# Editing a Helical Minibinder Against a Sulfitobacter NYN Domain

The surface covered by this binder was a patch of nonpolar strand residues, the face of an adjoining helix and the more polar loops around them. It belonged to an RNase NYN domain-containing protein from Sulfitobacter, and the binder was a helical protein of 93 residues.

Target sequence: MKVTVLVDGSNTLFWGGEQARPELPKAVATSLVARRFQPVVFFDHSIDRWMNSAALDGLRMIAEVIIAPRGTKADALLLAACQGGKIQIISNDRFRDWRPDYPHMRKEWFVTGSIGKGQRVSFSKKLRSAPL

Starting binder: SKRVRKLVKEFKQLLEVLRESPLYSKLPIVRGIDIEKIEVNVDKLLELVKEVADEVKRVAEKYRSVYLDAAYGLLKTLYNKVKRERERIRRAQ

The two are predicted to dock like this:
């Protein structure tokens, strides 16, 4: 069974610079699949403002996509799904506004990353494998 | 009290998160809750949140649902808030 990794999809749109790039969530997910992880990508309900249906469908071919329902932030679903850091979150966001709701939040819950030339994805640290 | 009413409102929002799940049909306890009839009573709220959380956890595990895992995490947080409010009320009596 592949190890699940949670992806802050809205955040990954901006790994390439100041403007959202709708191909980047799939680039990040592709890199995770190549590393034998199972990515689950979260977006806020307004994601269609940033990604058309073709881009989302392309992402869905390789990763589960979760779109937060109205009234709930994708960040809340991400933090609730990570089970106190047992499942890692890919994001360059620090989630500081969520600390009152998650007082045990730790930096190791998160893995940051970047996009290089040719959309090569790099992560700040080696992703954890599930223990055997 | 106003604090318990706020917790009931939080629970109702989580029931809406569960209604949006592709697996809502697999949650008979959740489906059976009449949102309009939820009492503003901390003891009853705690029991109901627990019952919902247990079903959601079981279904999340059975179907390997990340969405329901997230919802379960939110329900656990709410359970702990309701439990703390019950303890506060009991100490004030």
């Amino acid at each position: 069974m592949k190890v699940t990794v949670l992806v802050d999809g809205s955040n990954t749109l901006f790994w390439g610079g100041e403007q959202a790039r709708p191909e980047l969530p799939k680039a990040v997910a592709t890199s995770l699949v190549a590393r034998r992880f199972q990515p689950v990508v979260f977006f806020d309900h307004s994601i269609d403002r940033w990604m058309n249906s073709a881009a989302l469908d392309g992402l869905r071919m390789i990763a589960e996509v979760i779109i937060a329902p109205r009234g709930t932030k994708a960040d809340a679903l991400l933090l609730a799904a990570c089970q106190g850091g047992k499942i890692q979150i890919i994001s360059n966001d620090r989630f500081r506004d969520w600390r009152p709701d998650y007082p045990h939040m730790r930096k190791e819950w998160f893995v940051t990353g970047s996009i290089g030339k040719g959309q090569r994805v790099s992560f700040s640290k080696k992703l954890r494998s599930a223990p055997l | 009290s106003k604090r318990v009413r706020k917790l009931v409102k939080e629970f109702k929002q989580l029931l809406e998160v569960l209604r949006e799940s592709p697996l809502y049909s697999k949650l008979p306890i959740v489906r059976g809750i009449d949102i309009e009839k939820i009492e503003v009573n901390v003891d009853k709220l705690l029991e109901l949140v627990k019952e919902v959380a247990d079903e959601v956890k079981r279904v999340a595990e059975k179907y390997r649902s990340v969405y329901l895992d997230a919802a379960y995490g939110l329900l656990k947080t709410l359970y702990n808030k309701v439990k703390r409010e019950r303890e506060r009320i009991r100490r004030a009596q």

On the binder's helix 4, Val66 lay against target Val40, Phe42 and Ile66, while Tyr67, Ala70 and Leu74 extended the contact from target Ile66 onto the target helix. Binder Gln13, Val17 and Glu20, on helix 1, met the target loop containing Pro69 and Thr72.

All structures and binding outcomes here were computed, and none was measured. The starting binder was the first lead.

## Design 1

The edits were tyrosine 67 to leucine, alanine 70 to glycine and leucine 74 to methionine. Tyr67 had touched target Ile66, Ala70 target Leu77 and Ala81, and Leu74 target Ala80. Predicted affinity fell sharply, and no reliable binding arrangement emerged. Glycine can loosen a helix and both other edits reshaped packing residues, so any of them could have been responsible.

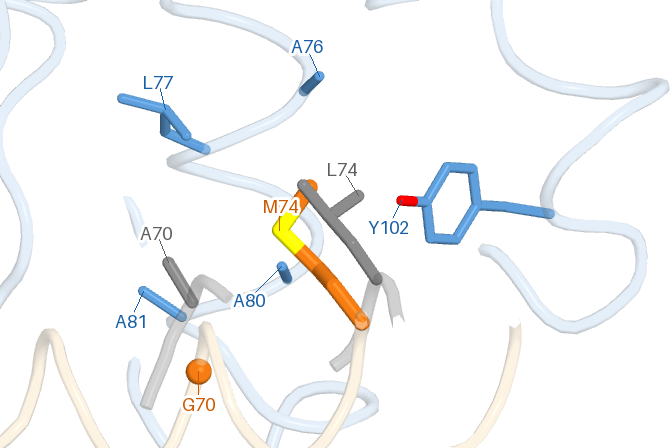
Leucine 74 to methionine and alanine 70 to glycine, with old side chains gray, new ones orange, and target residues including Leu77, Ala80 and Ala81 blue. The close-ups each come from a single predicted structure, whose polar contacts are dashed; the text goes by what most predictions agree on, which may be fewer bonds.

## Design 2

Tyrosine 67 to histidine was paired with leucine 74 to isoleucine, replacing the residues against target Ile66 and Ala80. The design was far inferior by the score and could not be placed with confidence. Histidine is smaller and more polar than tyrosine, and isoleucine branches nearer the backbone than leucine; either may have fitted this nonpolar surface poorly.

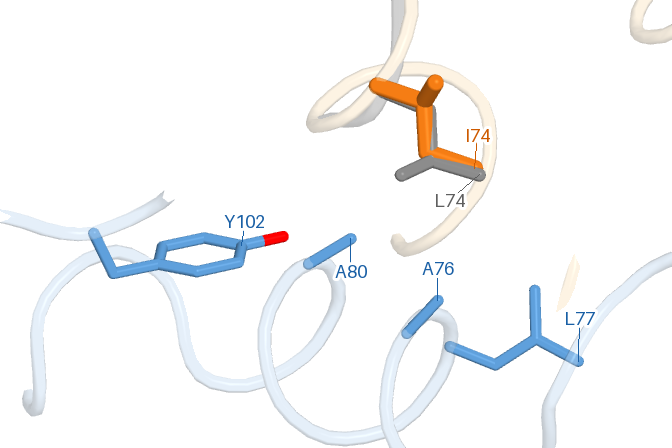
Leucine 74 to isoleucine, overlaid on the earlier pose near target Ala76, Leu77 and Ala80.

## Design 3

This design combined glutamate 20 to tyrosine, tyrosine 67 to histidine and leucine 74 to arginine. The old residues had met target Pro69, Ile66 and Ala80, respectively. It was expected to be a much weaker binder, and its position on the target was uncertain. Putting a charge against the nonpolar target helix was one plausible cost.

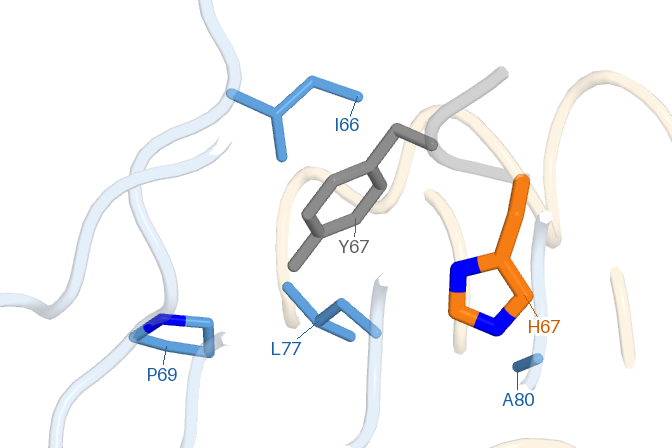
Tyrosine 67 to histidine near target Ile66, Pro69 and Leu77.

## Design 4

Lysine 9 to glutamate accompanied valine 66 to isoleucine. Lys9 had made no lasting contact, whereas Val66 had rested on target Val40, Phe42 and Ile66. Predicted affinity rose, and this design became the current lead.

Glu9 stayed clear of the target, and binder Ile66 touched target Val40 and Ile66. The larger side chain may have filled the strand patch better, but it gained no partner here, so the contacts did not explain the rise or say which edit caused it.

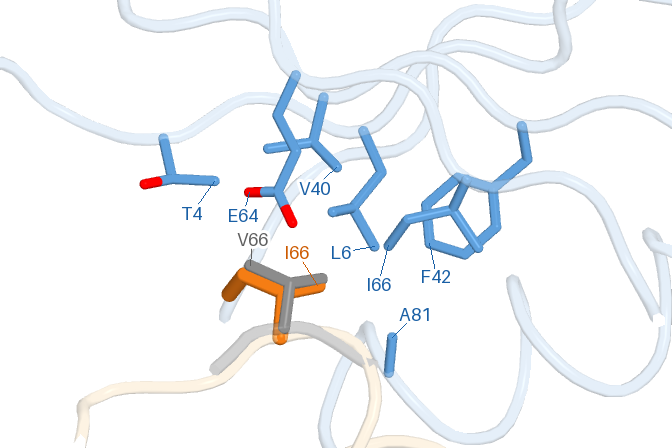
Valine 66 to isoleucine near target Val40, Phe42 and Ile66.

## Design 5

The sole edit was aspartate 69 to leucine, at a residue that had only grazed target Ala80 and Gln83. It was computed to be favorable and was carried forward.

Leu69 settled against target Gln83. Binder Lys76 also formed a hydrogen bond to that glutamine, and binder Ile66 reached target Phe42. Leucine probably offered packing surface without the cost of partly burying a charge, and it generally suits helices better than aspartate.

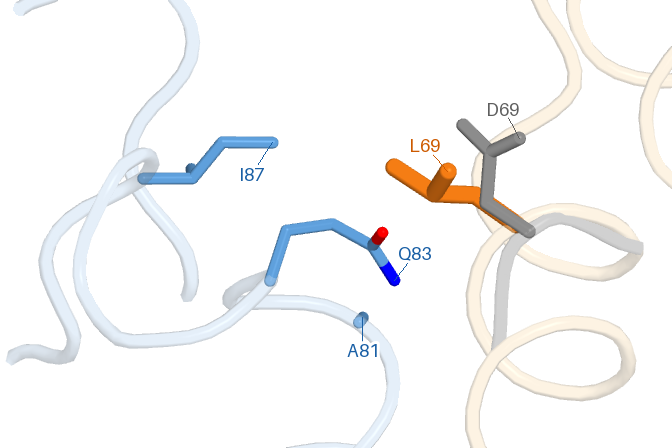
Aspartate 69 to leucine near target Ala81, Gln83 and Ile87.

## Design 6

The edits were lysine 2 to arginine, arginine 64 to glycine and threonine 77 to valine. Lys2 had lain outside the interface, loop residue Arg64 had touched target Met1, and Thr77 on helix 4 had brushed target Tyr102. Predicted affinity was about unchanged, so the current lead stayed.

Val77 packed against target Asp101 and Tyr102, and binder Lys81 formed a salt bridge with that aspartate. Gly64 lost the contact with target Met1.

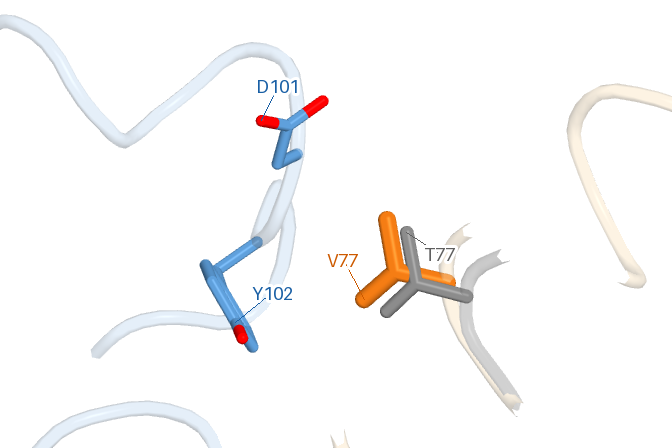
Threonine 77 to valine near target Asp101 and Tyr102.

## Design 7

Aspartate 54 to glutamate, at a helix 3 position without a target partner, joined threonine 77 to valine, beside target Tyr102. The design was level with the current lead by the score and was not kept. The Val77 packing and Lys81 salt bridge reappeared, showing that added contacts need not raise predicted affinity.

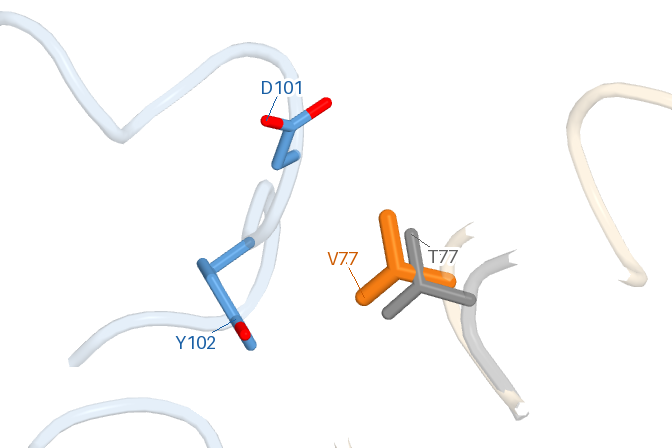
Threonine 77 to valine beside target Asp101 and Tyr102.

## Design 8

Valine 17 to serine, tyrosine 67 to serine and alanine 70 to leucine came together. Val17 had touched target Thr72, Tyr67 target Ile66, and Ala70 target Leu77 and Ala81. The combination was computed to be highly unfavorable, with no dependable model of the complex. The serines removed nonpolar surface, while leucine may have crowded a space suited to alanine.

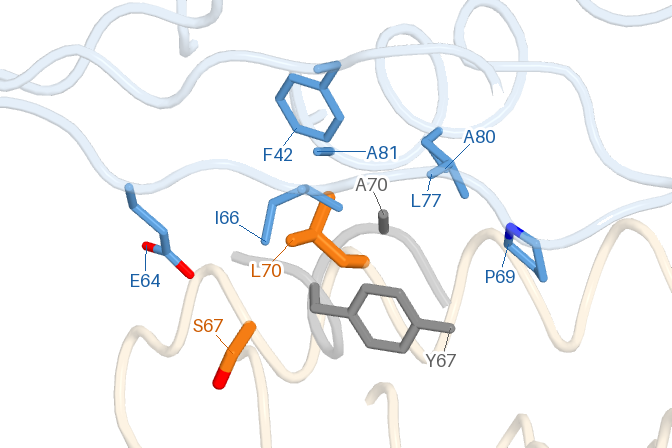
Alanine 70 to leucine and tyrosine 67 to serine near target Ile66, Leu77 and Ala81.

## Design 9

The edits were isoleucine 66 to leucine and tyrosine 67 to leucine. Both old residues had touched target Ile66, and the isoleucine had also covered target Thr4, Val40 and Phe42. Predicted affinity fell steeply.

Leu66 now met target Val40 and Ala81, and Leu67 met target Ile66 and Leu77. Binder Ala70 gained target Ala80, but contacts with target Met1 and Ala76 and the hydrogen bond to target Gln83 disappeared. Since both replacements were hydrophobic, side-chain shape probably mattered.

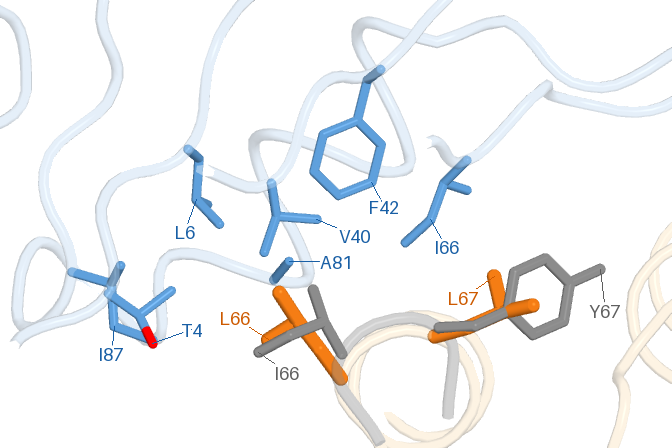
Isoleucine 66 to leucine and tyrosine 67 to leucine near target Val40, Phe42 and Ile66.

## Design 10

Lysine 76 to glutamine replaced the helix 4 residue that hydrogen-bonded to target Gln83. The edit was computed to be neutral and was not retained. Gln76 only skimmed that target residue, suggesting that the bond had contributed little.

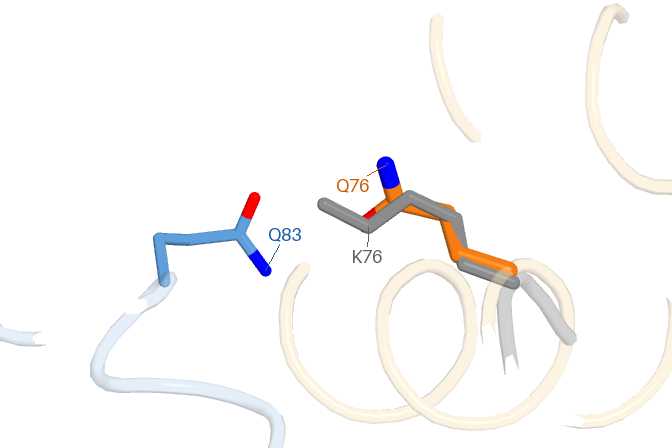
Lysine 76 to glutamine near target Gln83.

## Design 11

This design carried glutamine 13 to histidine, arginine 64 to serine and isoleucine 66 to valine. Gln13 had grazed target Gly71, Arg64 had touched target Met1, and the isoleucine had covered the strand patch. Predicted affinity held about steady, leaving the current lead in place.

His13 hydrogen-bonded to target Thr72 and the backbone of target Gly71, while Ser64 lost target Met1 and Val66 lost target Thr4. Gains and losses may have cancelled, or each may have been small.

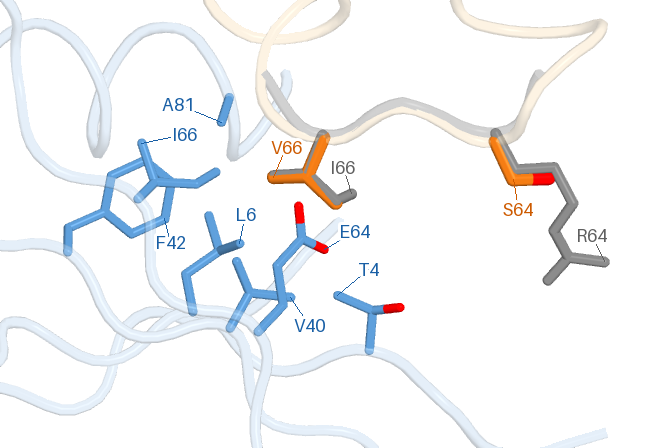
Isoleucine 66 to valine and arginine 64 to serine, with target Thr4, Val40 and Phe42.

## Design 12

Arginine 64 to leucine, tyrosine 67 to phenylalanine and leucine 69 to glutamate altered residues against target Met1, Ile66 and Gln83, respectively. The design was far inferior by the score, and its docking was unresolved. Restoring an acid at position 69 probably hurt, given design 5, though losing the tyrosine hydroxyl could also have mattered.

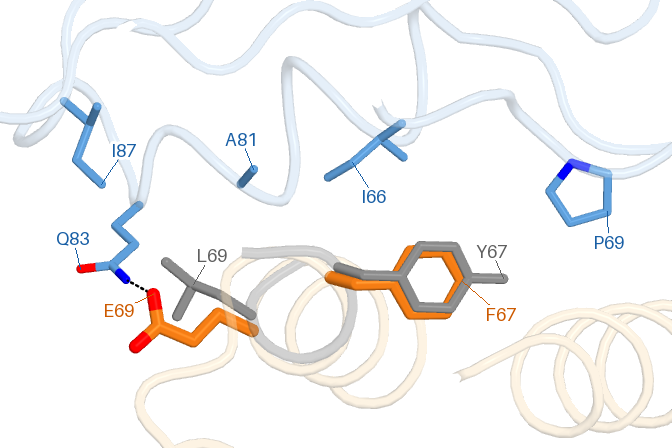
Leucine 69 to glutamate and tyrosine 67 to phenylalanine near target Ile66 and Gln83.

## Design 13

Threonine 77 to valine, at the residue brushing target Tyr102, was made alone. Predicted affinity was essentially unchanged, and the current lead stood. Val77 again met target Asp101 and Tyr102, and binder Lys81 formed its salt bridge. The cost of stripping water from the charged groups may have offset these contacts.

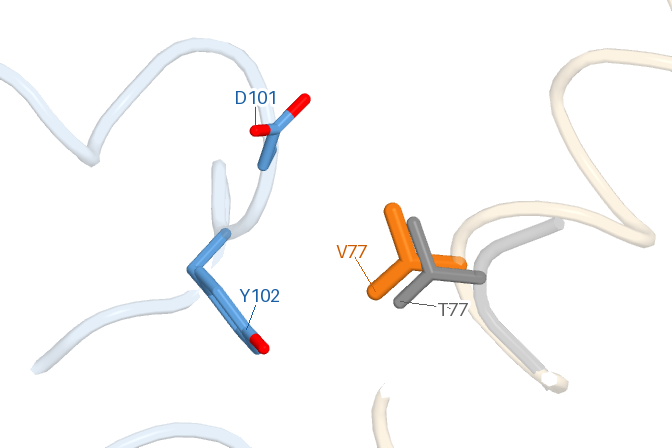
Threonine 77 to valine with target Asp101 and Tyr102.

## Design 14

Leucine 14 to valine joined lysine 76 to glutamine and threonine 77 to valine. Leu14, on helix 1, had lacked a consistent target partner; Lys76 had bonded to target Gln83, and Thr77 had grazed target Tyr102. The design was expected to be a stronger binder and became the current lead.

Gln76 now hydrogen-bonded to target Gln83, and the Val77 and Lys81 contacts returned. Val14 remained off the interface. Because the other edits had each been neutral alone, Val14 may have adjusted the binder's internal packing, or the edits may have helped only in combination.

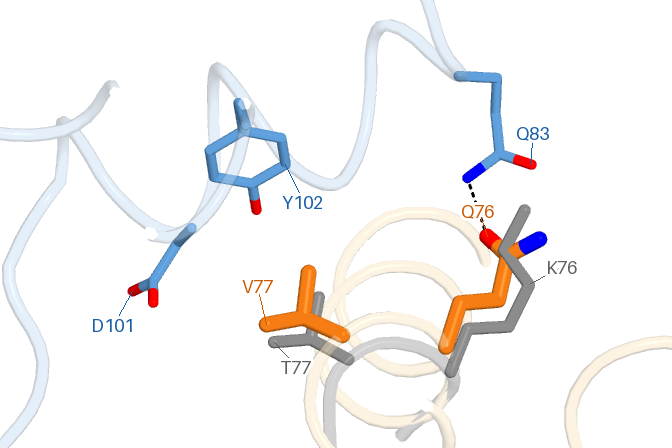
Threonine 77 to valine and lysine 76 to glutamine near target Gln83, Asp101 and Tyr102.

## Design 15

The edits were arginine 64 to glutamate, leucine 69 to arginine and alanine 70 to valine. Arg64 had met target Met1, Leu69 target Gln83, and Ala70 target Leu77 and Ala81. Predicted affinity fell greatly.

The binder shifted, with Val70 against target Phe42, Ile66 and Ala81. Binder Glu64 lost contact, Arg69 scarcely reached target Gln83, and helix 1 lost packing against target Pro69 and Thr72. Extra bulk at position 70 may have displaced the binder, although the charge changes could have contributed.

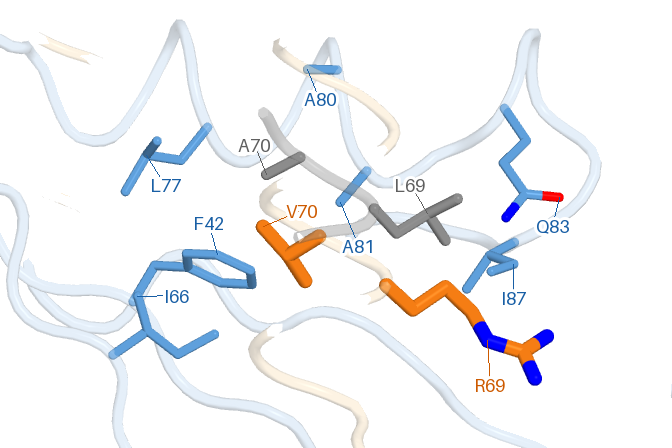
Alanine 70 to valine and leucine 69 to arginine near target Phe42, Ala81 and Gln83.

## Design 16

Alanine 70 to valine was paired with glutamine 76 to histidine. The alanine had sat against target Leu77 and Ala81, and the glutamine had bonded to target Gln83. The pair was computed to be strongly unfavorable, with no trustworthy placement. Position 76 had accepted both lysine and glutamine, making crowding at position 70 the likelier cause.

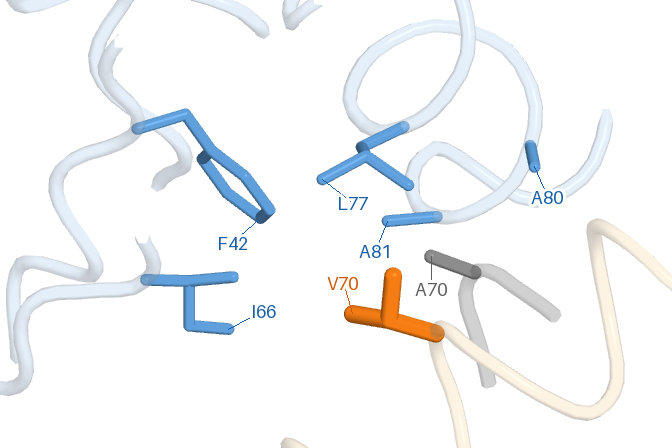
Alanine 70 to valine near target Leu77, Ala80 and Ala81.

## The final design and the target's preferences

Design 14 was the overall best, far superior to the start by the score. It had accumulated Glu9, Val14, Ile66, Leu69, Gln76 and Val77, and its interface was predicted with confidence.

Final binder: SKRVRKLVEEFKQVLEVLRESPLYSKLPIVRGIDIEKIEVNVDKLLELVKEVADEVKRVAEKYRSIYLLAAYGLLQVLYNKVKRERERIRRAQ

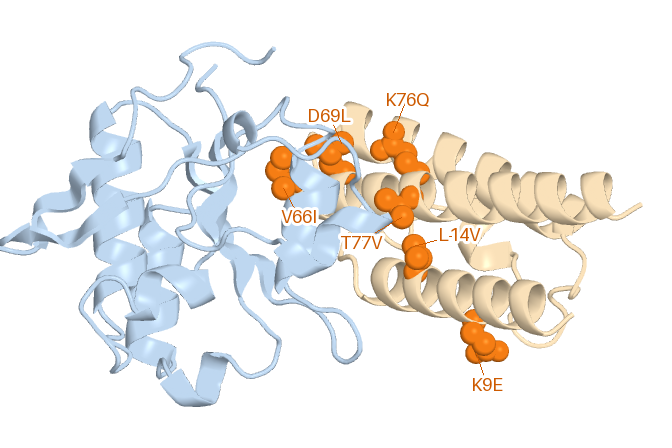
The final complex, with the target pale blue, the binder pale orange and side chains differing from the start as orange spheres.

The predictions favored an interface carried by binder helix 4: isoleucine or valine at 66 on the strand patch, tyrosine at 67 against target Ile66, and a small alanine at 70 and leucine at 74 against the target helix. Leucine at 69, beside target Gln83, was the only edit to raise predicted affinity alone.

The rim appeared more tolerant. Binder position 13 accepted glutamine or histidine near target Thr72, position 76 lysine or glutamine near target Gln83, and position 77 threonine or valine near target Tyr102.

The predictions argued against charge at binder position 69, resizing Ala70, and replacing Tyr67 or Leu74. Edits at positions 67, 70 and 74 always came with others, so their individual costs remained inferences.